# Mutations in a minibinder against a ComF family protein

The binder covers a surface of the ComF family protein where helices and loops bring together aliphatic and aromatic side chains, along with several acidic ones. It is an 82-residue minibinder that meets this surface with helices 2 and 4.

Target sequence: MLNLEINRWLNFNQSCSLCHTRKEVHQGLCESCRADLPWLIQACPRCALPLQGIATANGCPDCLKLRPVYDRTLAAFRYDFPLSQILPAIKYHRQPQAIGWLGAALADFLPLYYEDQHWPEALVPVPMHLLSESARGFNQAQLLAKVLSTHLQIPLWQELHKHRRTPHQANLDLKQRRQNLHSAFCVKTTPPAHVALVDDVMTTGTTVNTLAGLLKEVGCERVEVWVLARTPEVR

Starting binder: GREELMKRLDEIVEIIGKNYGPQEKEILRRILRHGVKLLEKDPQKQPELLDMVMKFYEEEKAAGKPVGPMAVIVFVLAFVNQ

In silico complex, binder last:
């Protein structure tokens, strides 16, 4: 029996996705690169907008002025280097492998916020338009939710569907676009009372806020949002 | 006992987090409590985890490397999973 070939395969498959070292690699990243990711600690407790200083306990001005329907957002990272390069590459270059190790990193982050709180009963991937999914060959939010489901032992709830793309959306004013977005989704069964919406990047939170509203209309009591990265405030 | 373990945990938070803001200190405290909880079936390893976190910190400090709370969680998870 030749255990050397088995060991060679194990060493070959354990290189860091960012620096390519074979030392101390766990779930696709070495310990050094994992620690150097742009982790988000100082953030709005409602929408995860990156904030500075002690004022983060009260929330950002936008959430204080107009409270979102979703109850809490947890983002592992700021949308900053290297996430600002990796996440577009997943989307536009069809390279979904980084979702595995980014999702594992998010799964390590989340327990810090559930020390004395109940976990969501199910994970709800943010749906993508069917034409966009066909062009890319995958749904990033669905892949991320599957990684989290496996790591955290929380089931997926996949009854939130997006209708066929509405024609002539570019010709609509803003109010008509909002109404078309609301009618673009449907729910076929009652979701669990506590869910987490899952997506890769949160910008303004408009999509997840619309989805949280829909979910609460059909019976959800608490809707959290889990994302890999949160963009900073636009100046 | 448990009271002594938690007192040691709090001491480590103050040492490592001396220059942290309040949110970073709270996250560090949660990281250490999470690591202790993950070792609940091996309670003899709980004080060892805390001692090894301090060793990690002192080694990184001697090398001139800053130690943020996320470097600590990476170390804690590596210790728990060996």
């Amino acid at each position: 029996m030749l255990n050397l070939e088995i060991n060679r395969w194990l060493n070959f498959n354990q290189s860091c996705s960012l620096c390519h070292t074979r030392k101390e690699v766990h779930q696709g990243l070495c310990e050094s690169c994992r620690a150097d990711l742009p982790w988000l600690i100082q953030a709005c407790p409602r929408c995860a907008l990156p904030l500075q200083g002690i004022a983060t306990a009260n929330g950002c001005p936008d959430c204080l002025k107009l409270r979102p329907v979703y109850d809490r957002t947890l983002a592992a990272f700021r949308y900053d280097f290297p996430l600002s390069q990796i996440l577009p590459a997943i989307k536009y270059h069809r390279q979904p492998q980084a979702i595995g190790w980014l999702g594992a990193a998010l799964a390590d982050f989340l327990p810090l916020y559930y020390e004395d709180q109940h976990w969501p009963e199910a994970l709800v991937p943010v749906p993508m338009h069917l034409l966009s999914e066909s062009a890319r060959g995958f749904n990033q939010a669905q892949l991320l939710a599957k990684v989290l489901s496996t790591h955290l032992q929380i089931p997926l709830w996949q009854e939130l569907h997006k209708h066929r793309r509405t024609p002539h959306q570019a010709n609509l004013d803003l109010k008509q676009r909002r109404q078309n977005l609301h009618s673009a989704f449907c729910v076929k069964t009652t979701p669990p009372a506590h869910v987490a919406l899952v997506d890769d990047v949160m910008t303004t939170g408009t999509t997840v806020n619309t989805l949280a509203g829909l979910l609460k209309e059909v019976g959800c009591e608490r809707v959290e949002v889990w994302v890999l990265a949160r963009t900073p405030e636009v100046r | 006992g448990r009271e002594e373990l938690m007192k040691r945990l709090d001491e480590i938070v103050e040492i490592i987090g001396k220059n942290y803001g309040p949110q970073e200190k709270e996250i560090l405290r949660r990281i250490l409590r999470h690591g202790v909880k993950l070792l609940e079936k091996d309670p003899q390893k709980q004080p060892e985890l805390l001692d090894m976190v301090m060793k990690f910190y002192e080694e990184e400090k001697a090398a001139g490397k800053p130690v943020g709370p996320m470097a600590v969680i990476v170390f804690v998870l590596a210790f728990v999973n060996q």

All structures and binding effects here are computed predictions, and none is an experimental measurement. Each mutant is compared with the template, the best design so far, and a mutation is carried forward only where stated. Mutations always belong to the binder.

## H34R

Problem: Rate the predicted effect of H34R on binding.

Solution: Very harmful, most likely. H34, on helix 2, rests against target P111, whereas the mutant has no reliable placement on the target. A long, charged arginine may be a poor substitute for a compact ring beside proline.

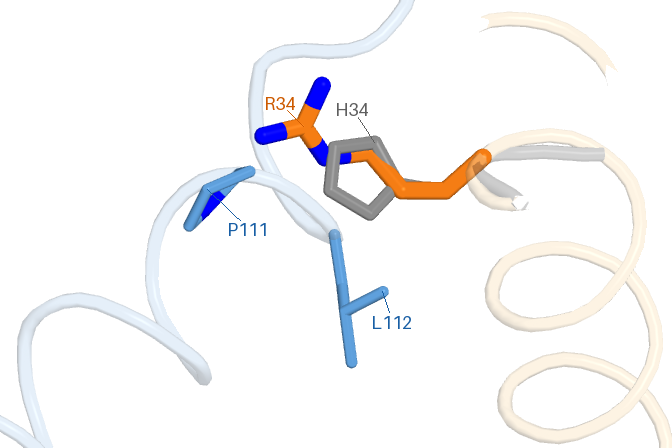
H34R overlaid on the template's pose, with the old side chain gray, the new one orange, and target P111 and L112 blue. The close-ups each come from a single predicted structure, whose polar contacts are dashed; the description keeps to bonds found in a majority of the models.

## R33N

Problem: Briefly describe the predicted binding consequence of R33N.

Solution: Steep decline. R33, on helix 2, forms a salt bridge with target E115, and with asparagine the binding mode becomes uncertain. The short, neutral amide probably lacks both the reach and the charge for this pairing.

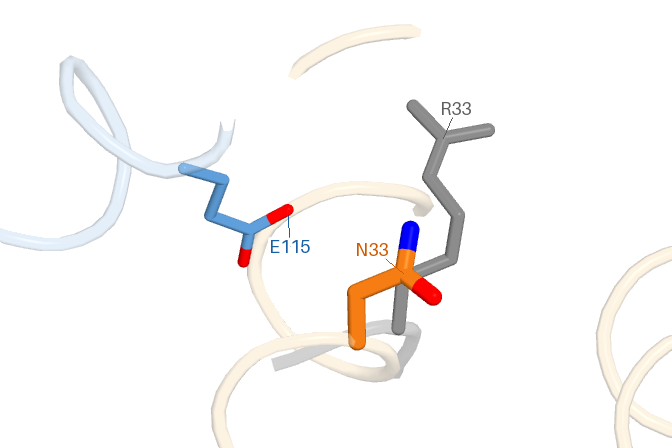
R33N beside target E115.

## I31V

Problem: What is the expected binding outcome of I31V?

Solution: Probably improved binding, and I31V joins the template. Both residues pack against target L112 from helix 2. Valine keeps the beta branch with one carbon fewer, but the unchanged contact does not explain the gain.

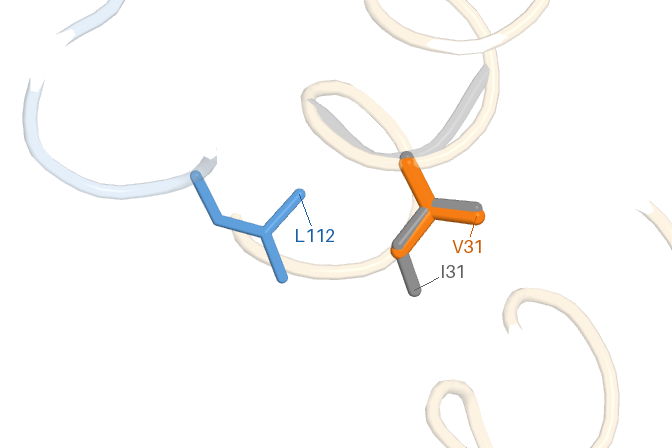
I31V beside target L112.

## I27R

Problem: Is the binder with I27R predicted to be weaker or stronger?

Solution: Much weaker. I27, on helix 2, lies against target Y113, while the mutant cannot be placed with confidence. Bringing a charge into this largely nonpolar contact is probably costly.

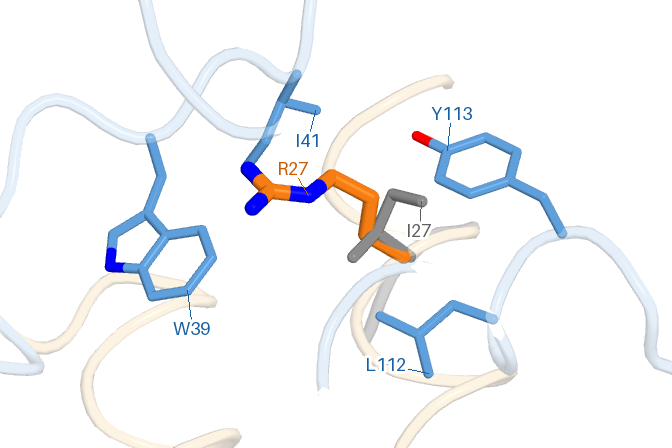
I27R overlaid on the template's pose, with target W39, I41, L112 and Y113.

## P69A

Problem: Would P69A be expected to give a better binder than the template?

Solution: No, a far worse one. P69, on helix 4, touches target I41, and the alanine mutant yields no dependable complex. The proline ring may supply both a packing surface and a useful backbone restraint.

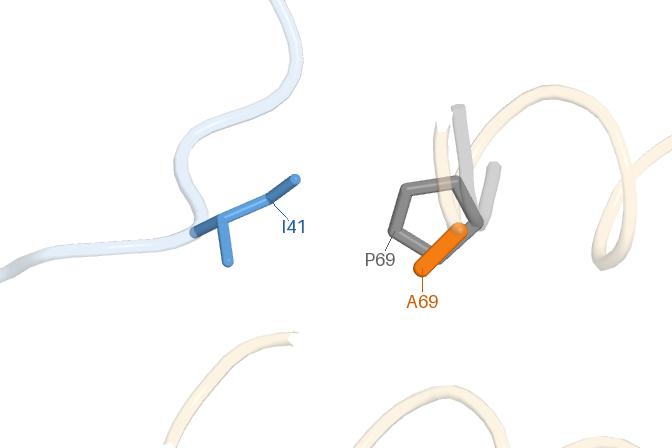
P69A beside target I41.

## M70L

Problem: Rate the predicted effect of M70L on binding.

Solution: Very harmful, most likely. M70, on helix 4, packs against target W39 and I41. Leucine is also hydrophobic, yet it leaves the binder's position unresolved, suggesting that its shorter, branched shape cannot follow methionine's path.

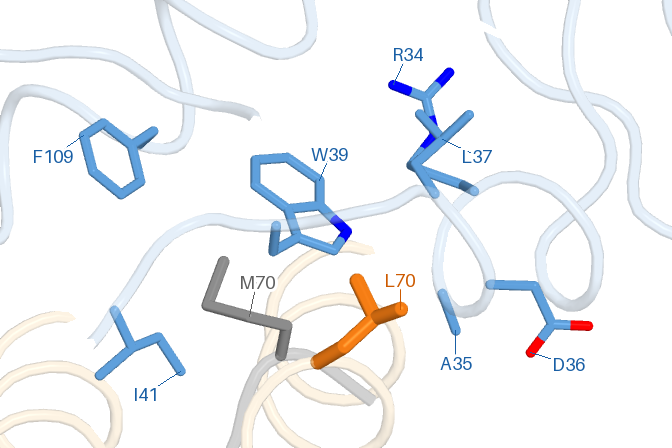
M70L overlaid on the template's pose, with target residues including W39, I41 and F109.

## L77W

Problem: Briefly describe the predicted binding consequence of L77W.

Solution: Sharp decline. L77, on helix 4, sits against target D108, and no convincing arrangement emerges with tryptophan. The large indole may not fit the available space.

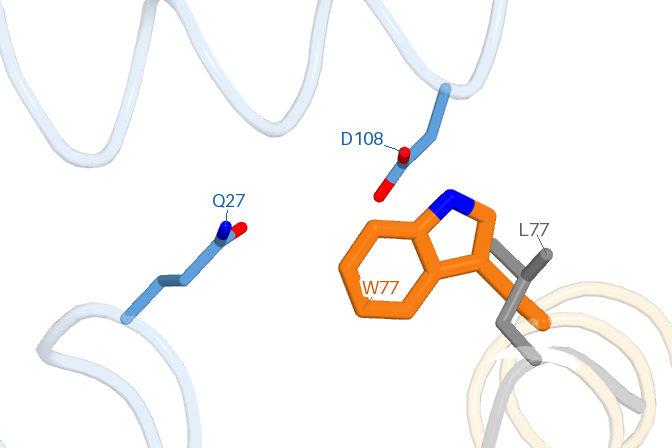
L77W overlaid on the template's pose, with target Q27 and D108.

## A71M

Problem: What is the expected binding outcome of A71M?

Solution: Probably greatly diminished binding. A71, on helix 4, only grazes target A35, and the mutant has no well-defined docking position. A light contact need not mean spare room, and methionine may crowd the target helix.

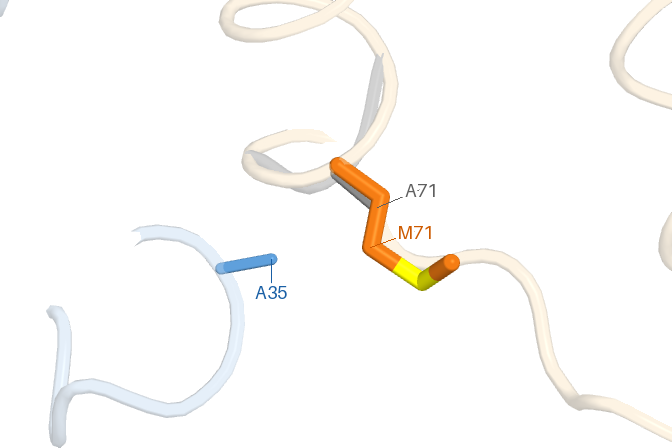
A71M beside target A35.

## V31L

Problem: Is the binder with V31L predicted to be weaker or stronger?

Solution: Much weaker. V31 contacts target L112, but with leucine the modelled complex is unreliable. Isoleucine is the same size as leucine and does make that contact, so branching may matter more than volume.

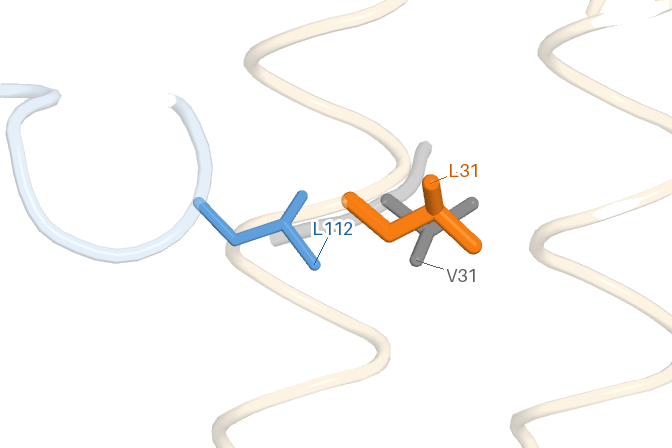
V31L beside target L112.

## E24N

Problem: Would E24N be expected to give a better binder than the template?

Solution: No, a far worse one. Binder E24, on helix 2, leans on target I41, while the mutant finds no clear seat. Glutamate may pack through its two methylene groups, of which asparagine has only one, though losing the charge could also matter.

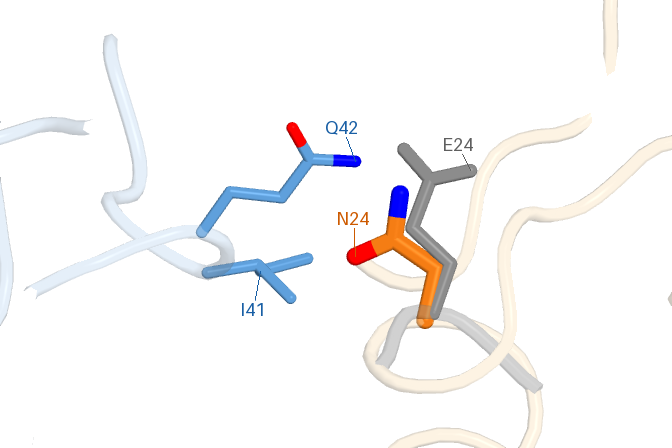
E24N overlaid on the template's pose, with target I41 and Q42.

## H34L

Problem: Rate the predicted effect of H34L on binding.

Solution: Very harmful, most likely. Replacing the histidine that meets target P111 again leaves the interface in doubt. Both a charged and a hydrophobic substitute fare badly, suggesting that the ring's shape or particular polarity matters.

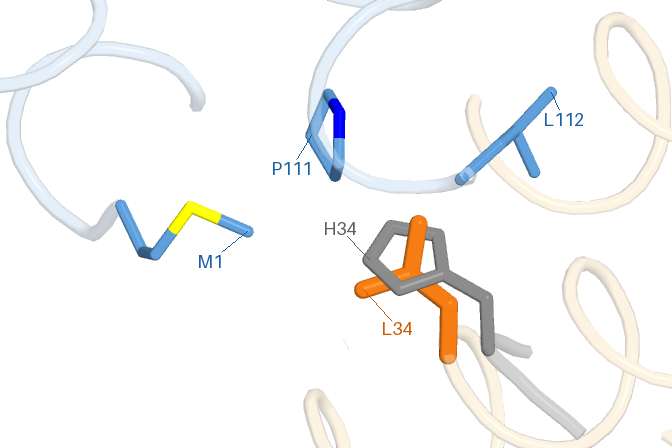
H34L with target M1, P111 and L112.

## F75K

Problem: Briefly describe the predicted binding consequence of F75K.

Solution: Large improvement, and F75K joins I31V in the template. F75, on helix 4, has no consistent target contact, whereas lysine forms a salt bridge with target E31. This pairing apparently outweighs two changes elsewhere: binder M70 loses contact with target I41, and binder E26 comes near the similarly charged target E115.

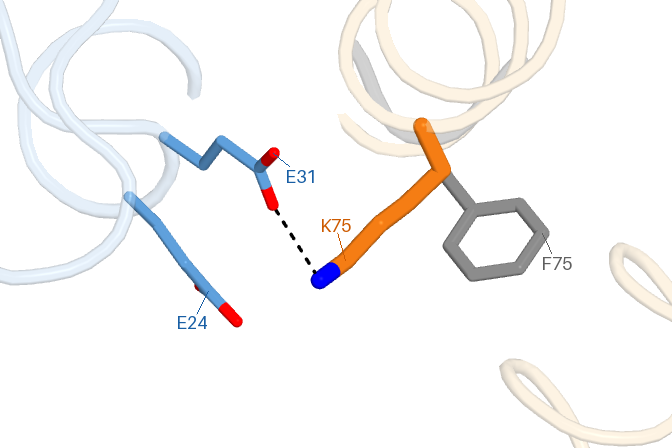
F75K with target E24 and E31.

## Q23F

Problem: What is the expected binding outcome of Q23F?

Solution: Probably greatly diminished binding. Both residues touch target Q42 from helix 2, and binder E26 is no longer close to target E115, so the contacts do not explain the loss. A polar side chain may simply suit this position better.

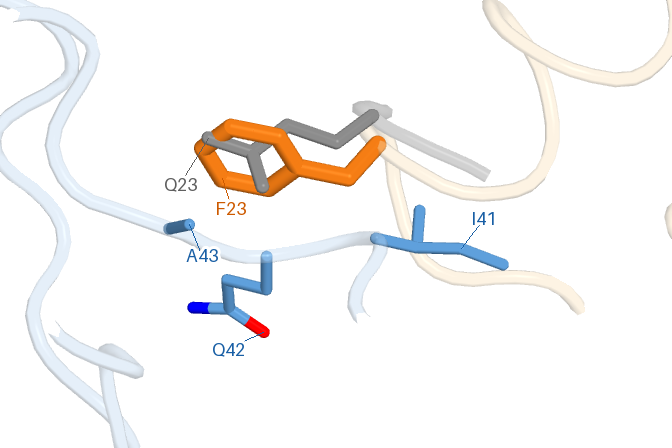
Q23F with target I41, Q42 and A43.

## I73N

Problem: Is the binder with I73N predicted to be weaker or stronger?

Solution: Stronger, and I73N is carried forward. This helix 4 position trades packing against target L112 for a hydrogen bond to the backbone of target D108, which plausibly offsets the lost nonpolar contact. Elsewhere, binder I27 reaches target I41, binder M70 reaches target F109, and binder R30 forms a salt bridge with target E115, while binder Q23 leaves target Q42. The gain may partly reflect this wider adjustment.

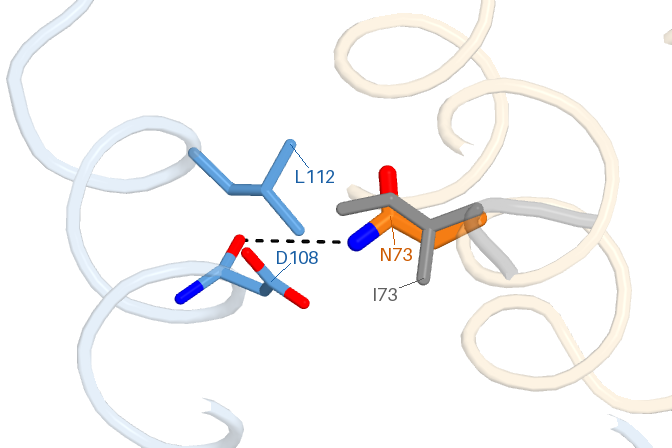
I73N with target D108 and L112.

## V31I

Problem: Would V31I be expected to give a better binder than the template?

Solution: No, a roughly equivalent one, so valine stays. Isoleucine keeps the contact with target L112, although binder N73 loses its hydrogen bond to target D108. Valine's earlier advantage seems to depend on the surrounding sequence, which now includes N73 and K75.

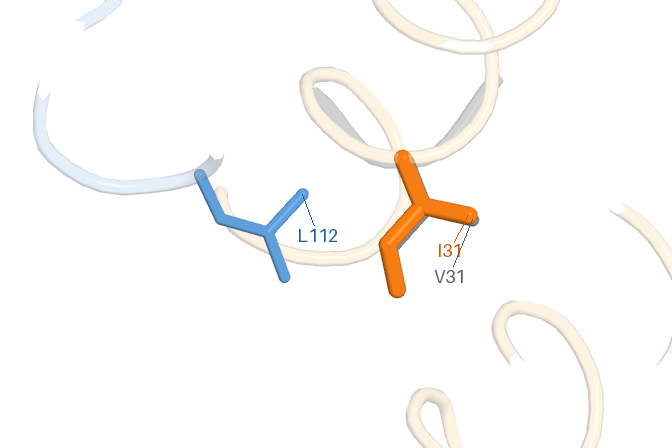
V31I beside target L112.

## M70Q

Problem: Rate the predicted effect of M70Q on binding.

Solution: Very harmful, most likely. M70 now packs among target W39, I41, F109 and L112. Glutamine retains W39 and F109 and hydrogen-bonds to the backbone of target L40, but the binder shifts. Despite new contacts elsewhere, binder E24 and I27 both lose target I41. Together with M70L, this suggests that the site favors a chain that is both nonpolar and unbranched.

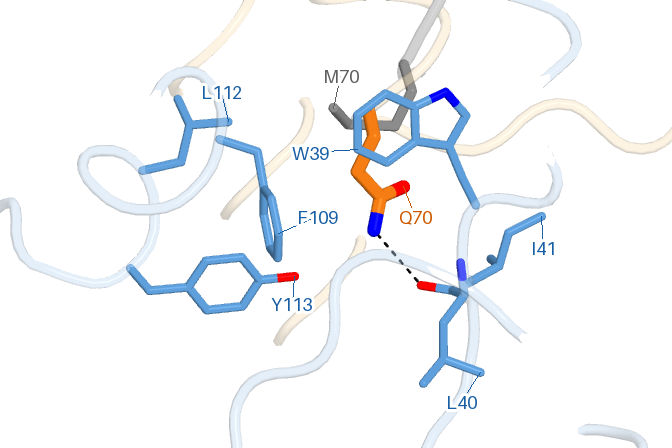
M70Q with target W39, L40, I41, F109, L112 and Y113.

## G21N

Problem: Briefly describe the predicted binding consequence of G21N.

Solution: Essentially none, so glycine stays. G21, in a loop, makes no lasting target contact. Asparagine packs against and hydrogen-bonds to target Q42, which binder Q23 also touches again. The cost of shedding water or replacing a flexible glycine may cancel these gains.

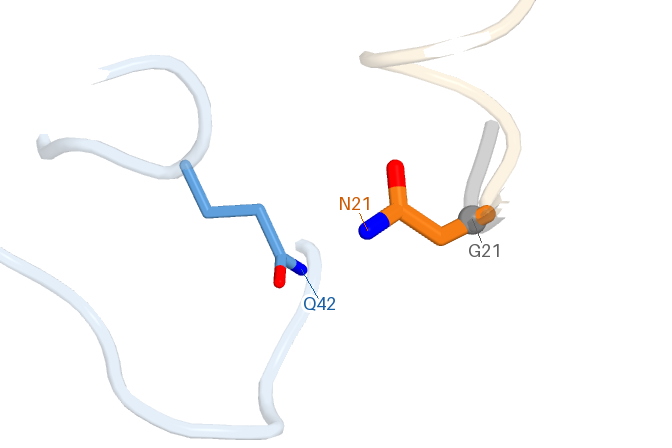
G21N beside target Q42.

## I31V/I73N/F75K

The best design overall carries I31V/I73N/F75K. It is predicted to bind far better than the starting binder, and its interface is modelled with confidence.

Final binder: GREELMKRLDEIVEIIGKNYGPQEKEILRRVLRHGVKLLEKDPQKQPELLDMVMKFYEEEKAAGKPVGPMAVNVKVLAFVNQ

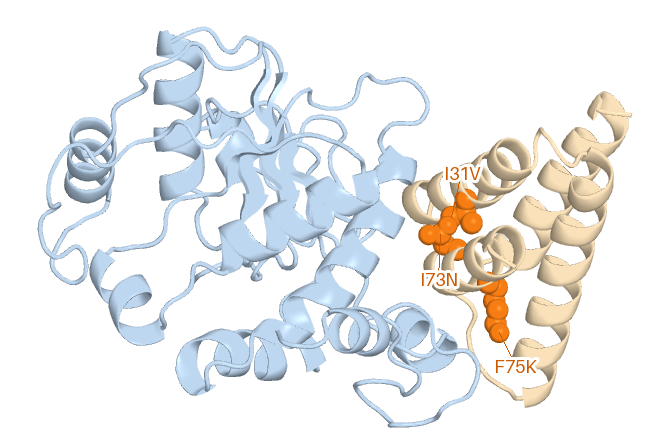
The final complex, with the target pale blue, the binder pale orange, and the side chains of I31V/I73N/F75K as orange spheres.

The predictions favor a closely fitted nonpolar center. On the binder, this means methionine at 70 against target W39, I41, F109 and L112, isoleucine at 27 against target I41 and Y113, and a beta-branched residue at 31 against target L112. Binder E24, H34 and L77 add packing against target I41, P111 and D108, respectively. Binder V74 covers target E31, R34 and A35, though no mutant tests it.

Around that center, they favor polar side chains with specific partners: binder K75 pairs with target E24 and E31, binder R30 and R33 with target E115, and binder N73 with the backbone of target D108.

They disfavor charge at binder position 27, added bulk at 71 or 77, phenylalanine at 23, and the tested replacements of E24, R33, H34, P69 and M70. Even a conservative swap to leucine at 31 or 70 is predicted to be very costly, so side-chain shape deserves as much attention as hydrophobicity.